# Mutating a minibinder against a putative Variovorax lipoprotein

The target was a putative periplasmic or secreted lipoprotein from Variovorax.

Target sequence: MNPDIELRHEVLAALNWDPQACCADVDVCVEDGAVTLTGQLVSIDLKRAVECAVRRVKGIKTLVNELVVRGVPEPCRRDSDSASAGGVGQLEAGAA

Starting binder sequence: SREDFEFLRFFAAENARRLAEMFGDEDARRILRRIRAARSIEEVAEYNRLLFRTLMRSDNPGLRAAARIRFRRDLRLFRRQGQRRFVRLLLQ

The two are predicted to dock like this:
Amino acid sequence: MNPDIELRHEVLAALNWDPQACCADVDVCVEDGAVTLTGQLVSIDLKRAVECAVRRVKGIKTLVNELVVRGVPEPCRRDSDSASAGGVGQLEAGAA
Amino acid sequence: SREDFEFLRFFAAENARRLAEMFGDEDARRILRRIRAARSIEEVAEYNRLLFRTLMRSDNPGLRAAARIRFRRDLRLFRRQGQRRFVRLLLQ
């Protein structure tokens, strides 16, 4: 199997199983170990969750995050400056 | 295509493996072996449906809930990946 295809599959599986990232509609492209993420997301917290989940995948040489947060102007304040982004132990909160 | 088949088989096997490990479920482990031996998209879909039906009959309500939620999430993913034929096969 092509290593880039295998890496793409692993990234998609990681996203699907991550309790915080599993509701994100993310397109994944891989070329020569460079992973590119595209899609429109509803919140910056979800964008961070997606990036964190993808970073756990081994074999990524470069990660290009092109995810766009829909309907929210770019925040100038510190993103996730509180501890509200803890995703441990969450089962299936993303079923909706 | 061959890449679609390999993606679908890999993803279905990953789901079965994770459920088997999370719940210690022997039926999920047995079906994992069938998924890994599948030779067509139709067989992958058949074994995925078998997995869902089998887990929904479990005495463990947590496993039944996880299977239901996982099946819905997988359908969403497969639709997004353009796997419409596979989605139809899963919903038979």

All structures and effects on binding were computed predictions, not measurements.

## Round 1: E3Q+F7N

When E3Q+F7N was introduced, the predicted verdict for binding was impairment. In helix 1 of the starting binder, F7 had packed against target H9 and L12, while E3 only grazed target I5. The variant could not be placed reliably on the target, perhaps because asparagine lacked the ring's nonpolar surface. The starting design remained the parent sequence, the best so far and the basis for the next mutations.

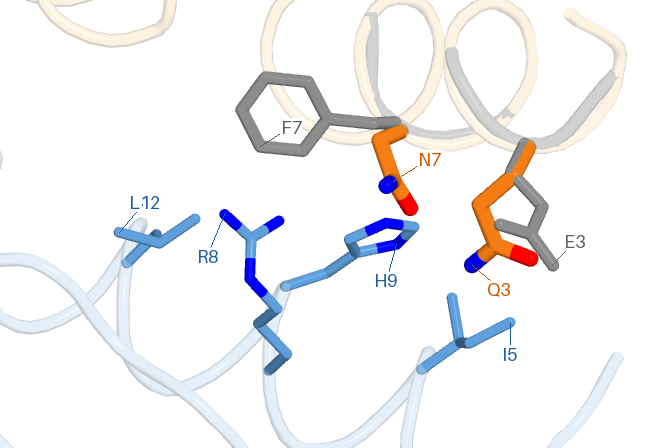
E3Q+F7N overlaid on the earlier pose near target I5, R8, H9 and L12, with old side chains gray, new ones orange and target residues blue. Here and below, any dashes link polar atoms that lie close in one sampled model; only those that persist from model to model count as bonds in the text.

## Round 2: E14H+L77G

Predicted affinity after E14H+L77G was reduced, and the pair was dropped. Binder E14, in helix 1, had made no persistent contact, whereas L77, in helix 4, had rested against target N16. The variant's placement was uncertain. Glycine may have cost both packing and helix stability, although neither mutation was tested alone.

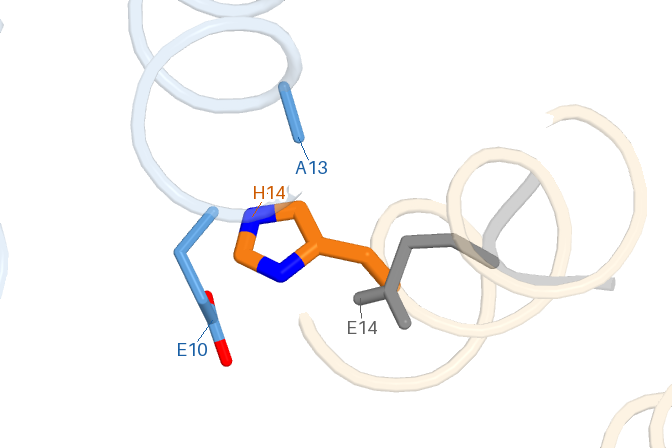
E14H beside target E10 and A13.

## Round 3: F10R+R80M

The modelled consequence of F10R+R80M was weakened binding, so the parent sequence stood. Binder F10 had lain against target H9 and E10, and binder R80 had touched target D25 and formed a salt bridge with D27. Losing either the aromatic face or the charge pair could explain why no dependable complex emerged.

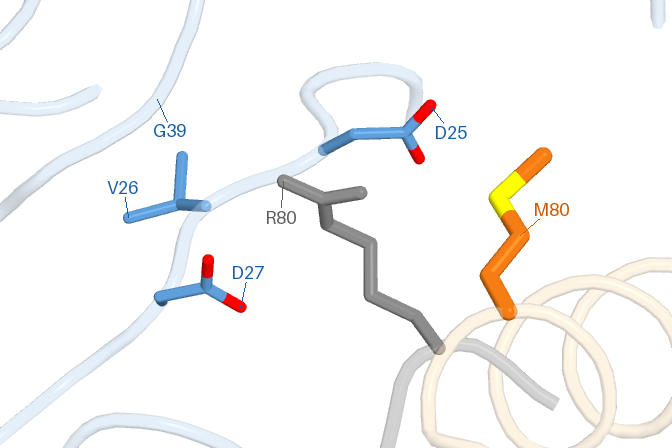
R80M overlaid on the earlier pose near target D25, V26 and D27.

## Round 4: R80P

Predicted binding deteriorated after R80P, which was discarded. The variant had no well-defined position on the target. Proline could not replace arginine's salt bridge to target D27 and, lacking a backbone amide hydrogen, may also have distorted binder helix 4.

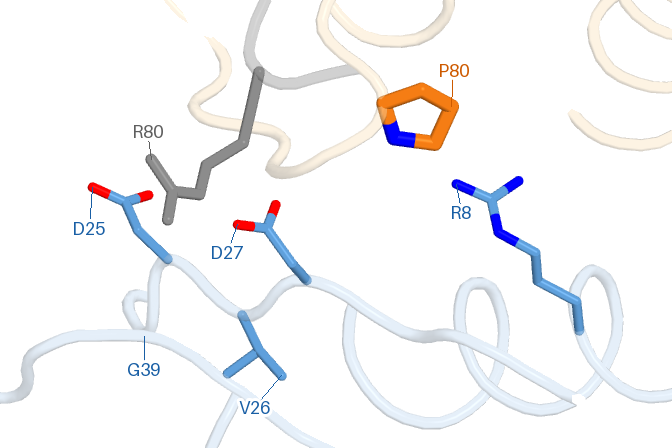
R80P overlaid on the earlier pose near target R8, D25, V26 and D27.

## Round 5: F7N

With F7N alone, the computed verdict was impaired binding, and the mutation was rejected. As in round 1, the binder could not be positioned with confidence, so E3Q was not needed for that loss. A small polar amide was probably a poor substitute for phenylalanine against the ring of target H9 and the hydrophobic L12.

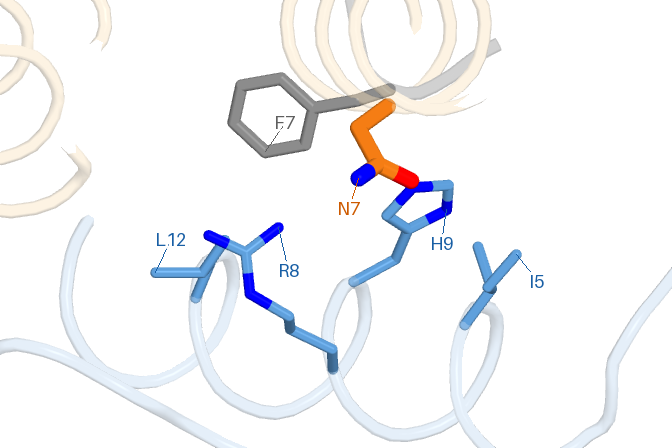
F7N beside target I5, R8, H9 and L12.

## Round 6: F10H+R73N

Expected affinity after F10H+R73N was lower, leaving the parent sequence unchanged. Binder F10 had covered target H9 and E10, and binder R73 had reached target C22. Histidine made the ring more polar and asparagine shortened the reach, but with no trustworthy pose and both changed together, the cause stayed open.

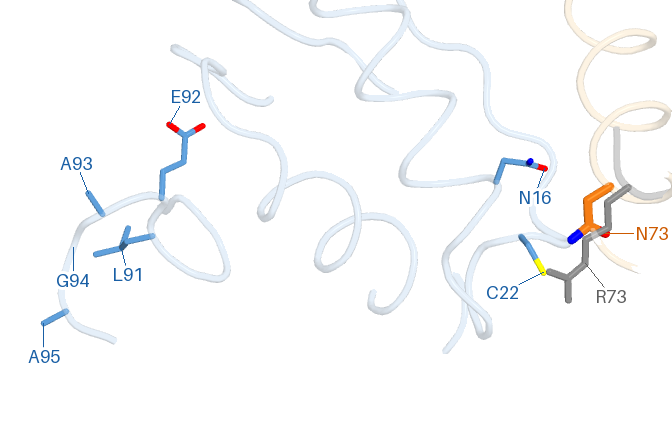
R73N with target N16, C22 and the stretch from L91 to A95.

## Round 7: F11M+M22E

The predicted consequence of F11M+M22E was strengthened binding. In binder helix 1, F11 had packed against target A13 and N16, and M11 kept only A13. Binder M22 had touched target W17, while E22 found no regular partner. These thinner contacts did not explain the gain, and neither mutation could be credited alone. Both entered the parent sequence.

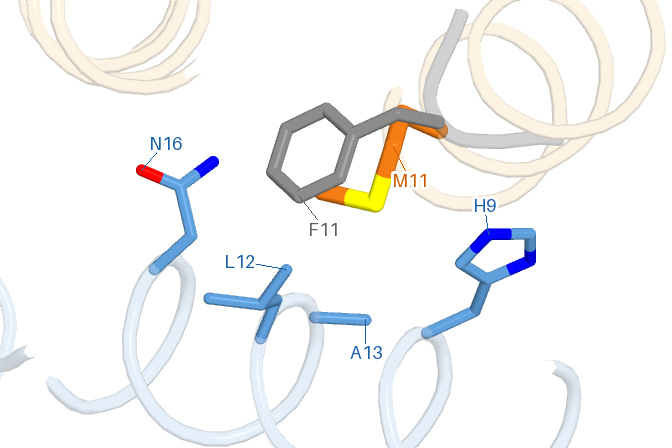
F11M beside target H9, L12, A13 and N16.

## Round 8: E3G+R80E

Modelled binding deteriorated sharply after E3G+R80E, and neither was kept. Binder E3 had only brushed target I5, but R80 had faced the acidic target residues D25 and D27. No reliable complex was obtained. Repulsion of the new glutamate was a plausible cause, though glycine might also have loosened helix 1.

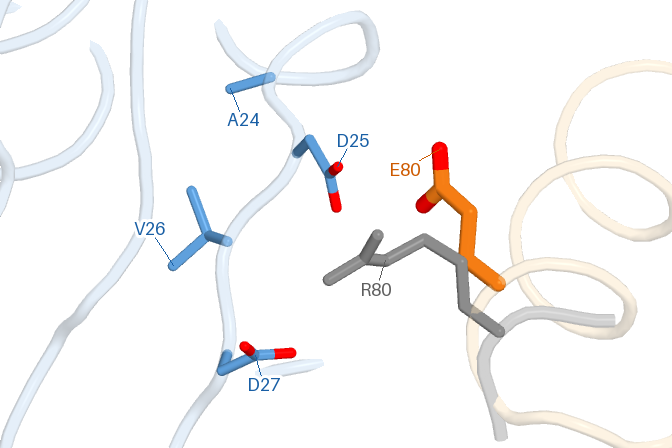
R80E beside target A24, D25, V26 and D27.

## Round 9: R70Q+Q81E

Once R70Q+Q81E was introduced, the predicted verdict for binding was a large improvement. In binder helix 4, Q70 stayed against target W17 but gave up arginine's hydrogen bond to the N16 backbone. At binder position 81, a hydrogen bond to target R8 became a salt bridge.

Elsewhere, binder R73 gained packing against target N16, and binder R76 gained hydrogen bonds to the backbone of target C22 and C23. Better charge pairing or a better-seated helix may have contributed, but the mutations' shares were unresolved. The pair was carried forward.

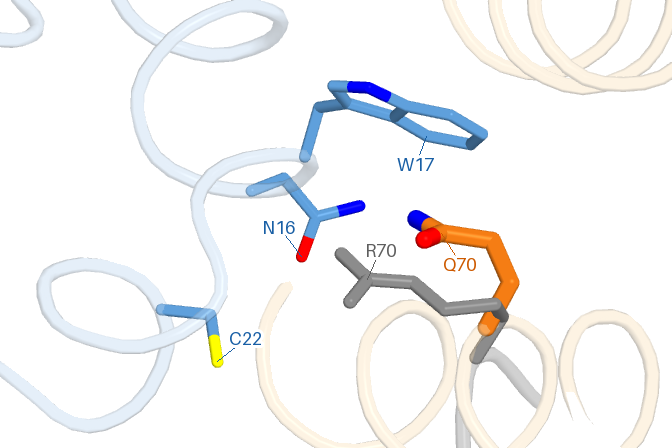
R70Q beside target N16, W17 and C22.

## Round 10: M11L+R73N

Computed affinity after M11L+R73N was greatly reduced, and the variant was set aside. Binder L11 touched target A13, as methionine had. Binder N73 kept target C22 but exchanged arginine's packing on N16 and hydrogen bond to the W17 backbone for a bond to the N16 backbone. Binder E3 also settled against target I5. These modest shifts did not reveal which mutation was responsible.

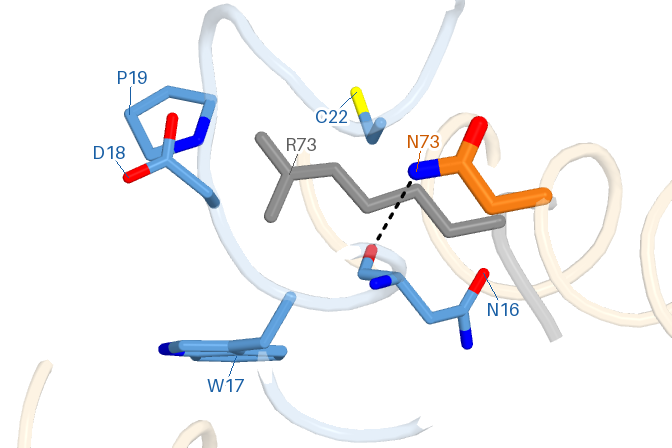
R73N beside target N16, W17, D18, P19 and C22.

## Round 11: M11N+R18Y

The expected consequence of M11N+R18Y was much weaker binding, so the parent sequence was retained. Binder M11 had sat against target A13, and binder R18 against target W17. The variant's binding mode was unresolved. Asparagine may have been too short and polar for the alanine surface, or tyrosine may have fitted poorly beside the tryptophan.

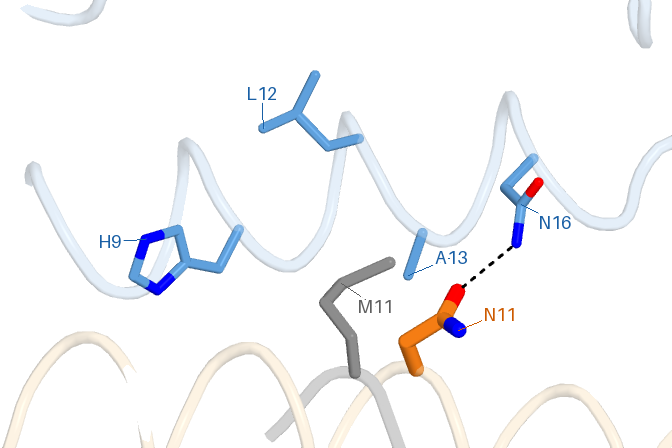
M11N beside target H9, L12, A13 and N16.

## Round 12: R73K+E81Q

Predicted binding remained comparable after R73K+E81Q, which did not displace the parent sequence. Binder K73 lay against target N16, W17 and C22 and hydrogen-bonded to the backbone of N16 and W17, largely filling arginine's role. Binder Q81 held target R8 by a hydrogen bond in place of the salt bridge, and binder R80 lost its bond to the target V26 backbone. The charge at position 81 therefore seemed dispensable, unless lysine had compensated.

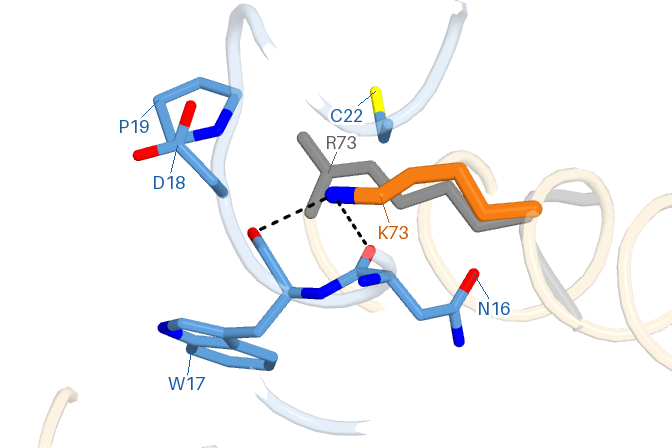
R73K beside target N16, W17, D18, P19 and C22.

## Round 13: R73N

With R73N on its own, the modelled verdict for binding was essentially no change, and the parent sequence kept R73. Binder N73 again touched target C22 and bonded to the backbone of N16 instead of W17.

This pointed to M11L, alone or in combination with R73N, as the source of the large loss in round 10. Branched leucine may have fitted less well than flexible methionine, although both contacted target A13.

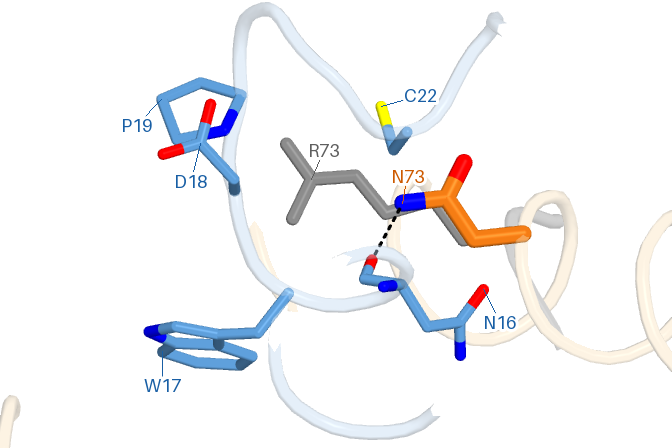
R73N with target N16, W17, D18, P19 and C22 around it.

## Round 14: R80E

Predicted affinity after R80E fell steeply, and the mutation was rejected. Binder R80 had formed salt bridges with target D25 and D27 and a hydrogen bond to the V26 backbone. With glutamate, the binder found no convincing placement. Every variant that replaced R80 had fared worse, consistent with this acidic patch favoring a positive partner.

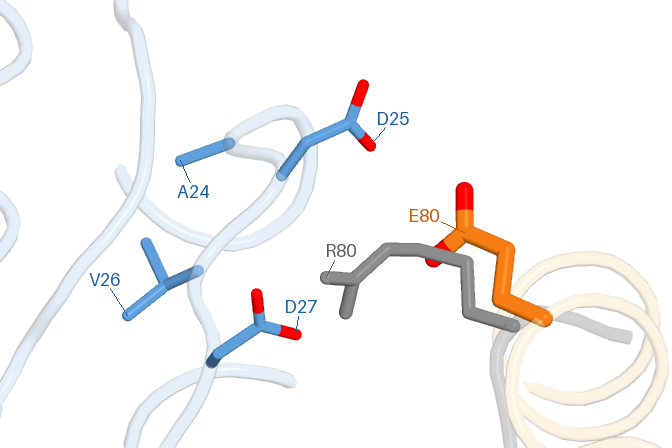
R80E overlaid on the earlier pose near target A24, D25, V26 and D27.

## Round 15: L19W+E81I

The computed consequence of L19W+E81I was greatly weakened binding, and both were dropped. Binder W19 packed against target W17 as leucine had, but I81 lost the salt bridge to target R8 and made no lasting contact.

Binder E22 gained packing and a hydrogen bond with target W17, and binder Q70 bonded to the target N16 backbone. Meanwhile, binder R73 lost its packing on target N16 and its bond to W17, and binder R76 lost its bond to target C22. Either the bulkier ring or the loss of a polar partner for R8 could have shifted the interface.

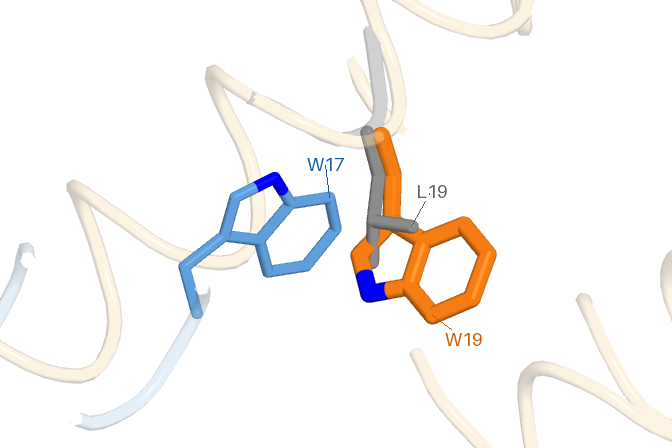
L19W beside target W17.

## Round 16: D74S

Modelled binding improved after D74S. In binder helix 4, D74 had hydrogen-bonded to target N16, which serine only skimmed, while binder M11 gained packing against target L12. A smaller, uncharged residue may have let the helices settle better, or cost less to withdraw from water. D74S joined the parent sequence.

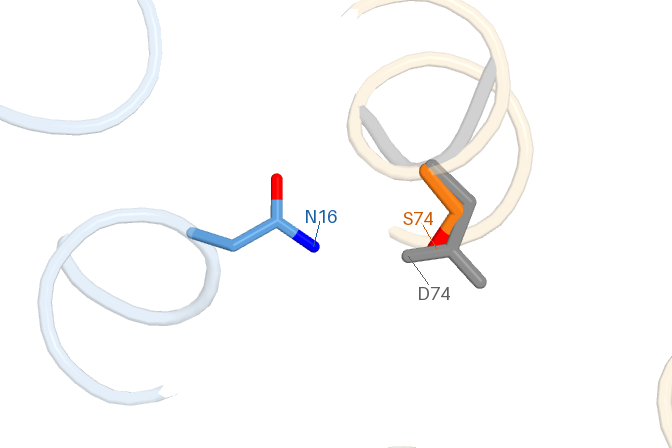
D74S beside target N16.

## Round 17: F10Q+R76Y

When F10Q+R76Y was introduced, the predicted verdict for binding was severe impairment, so neither was adopted. Binder Q10 made only glancing contact with target H9 and E10, where phenylalanine had packed. Binder Y76 still touched target C23 but lacked arginine's salt bridge to D25 and hydrogen bonds to the C22 and C23 backbone. Target N16 gained packing from binder M11 and lost it from R73. Both mutations removed interactions, and either could have driven the decline.

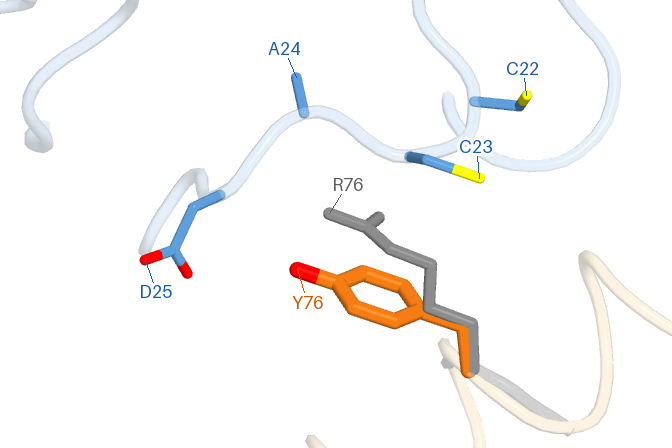
R76Y beside target C22, C23, A24 and D25.

## Round 18: F10R+Q70V

Expected affinity after F10R+Q70V was far lower, and the parent sequence stood. Binder F10 had rested on target H9 and E10, and binder Q70 on target W17, but the variant's pose was too uncertain to interpret. Arginine may have been a poor replacement for the flat nonpolar ring, and valine, branched near the backbone, may have destabilized helix 4.

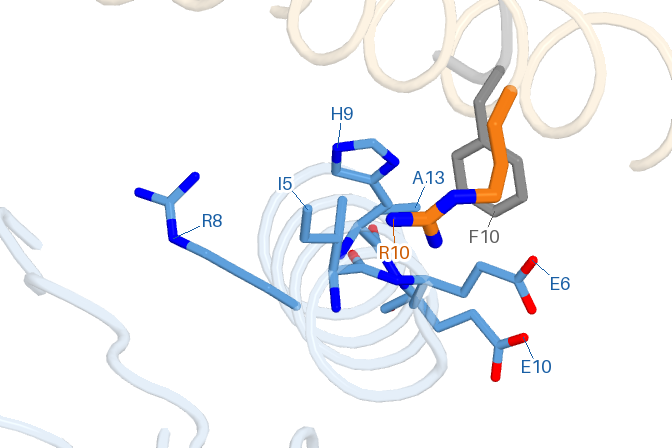
F10R overlaid on the earlier pose near target residues including H9, E10 and A13.

## Round 19: E22G+R76E

The predicted consequence of E22G+R76E was much weaker binding, and the pair was discarded. Binder E22 had by now come to lie against target W17, a contact that glycine lost. Binder E76 only grazed target C23, without arginine's backbone hydrogen bonds or salt bridge to D25.

Binder R80 also lost its links to target V26 and D27, while binder R73 and S74 gained hydrogen bonds to the target D18 backbone and N16, respectively. A negative charge may have pushed helix 4 away from the acidic loop, though glycine's effect was not separated.

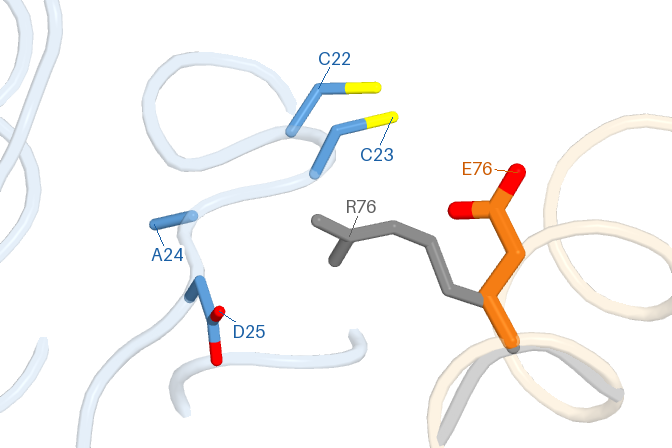
R76E beside target C22, C23, A24 and D25.

## The final design

The best design carried F11M+M22E+R70Q+D74S+Q81E, from rounds 7, 9 and 16, and was predicted to bind far better than the starting design, with a confidently modelled interface.

Final binder sequence: SREDFEFLRFMAAENARRLAEEFGDEDARRILRRIRAARSIEEVAEYNRLLFRTLMRSDNPGLRAAARIQFRRSLRLFRREGQRRFVRLLLQ

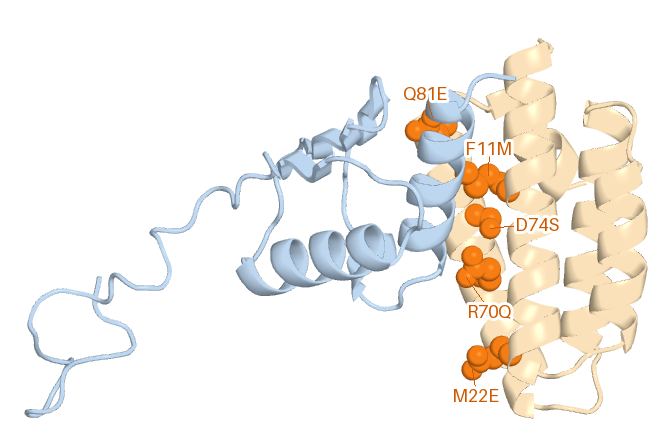
The whole final complex, with the target pale blue, the binder pale orange and the side chains that differ from the start as orange spheres.

## What this target wants from a binder

On binder helix 1, the predictions favored nonpolar packing against the target's helix: F7 on target H9 and L12, F10 on H9 and E10, and a flexible M11 on H9, L12 and A13. Of these, only F7 was tested alone. Binder R18, L19, E22 and Q70 surrounded target W17.

On helix 4, they favored complementary charges and hydrogen bonds. Binder R76 and R80 supplied long, positive side chains for target D25, D27 and the nearby loop backbone. Position 81 suited a polar partner for target R8, either glutamate or, alongside K73, glutamine. Binder L77 packed against target N16, position 74 did better with serine than aspartate, and position 73 tolerated asparagine or, with Q81, lysine.

The predictions argued most directly against asparagine at binder position 7 and glutamate or proline at 80. Paired mutations also cautioned against polar replacements for F10, leucine or asparagine at 11, loss of R76, isoleucine at 81, and glycine within the interface helices.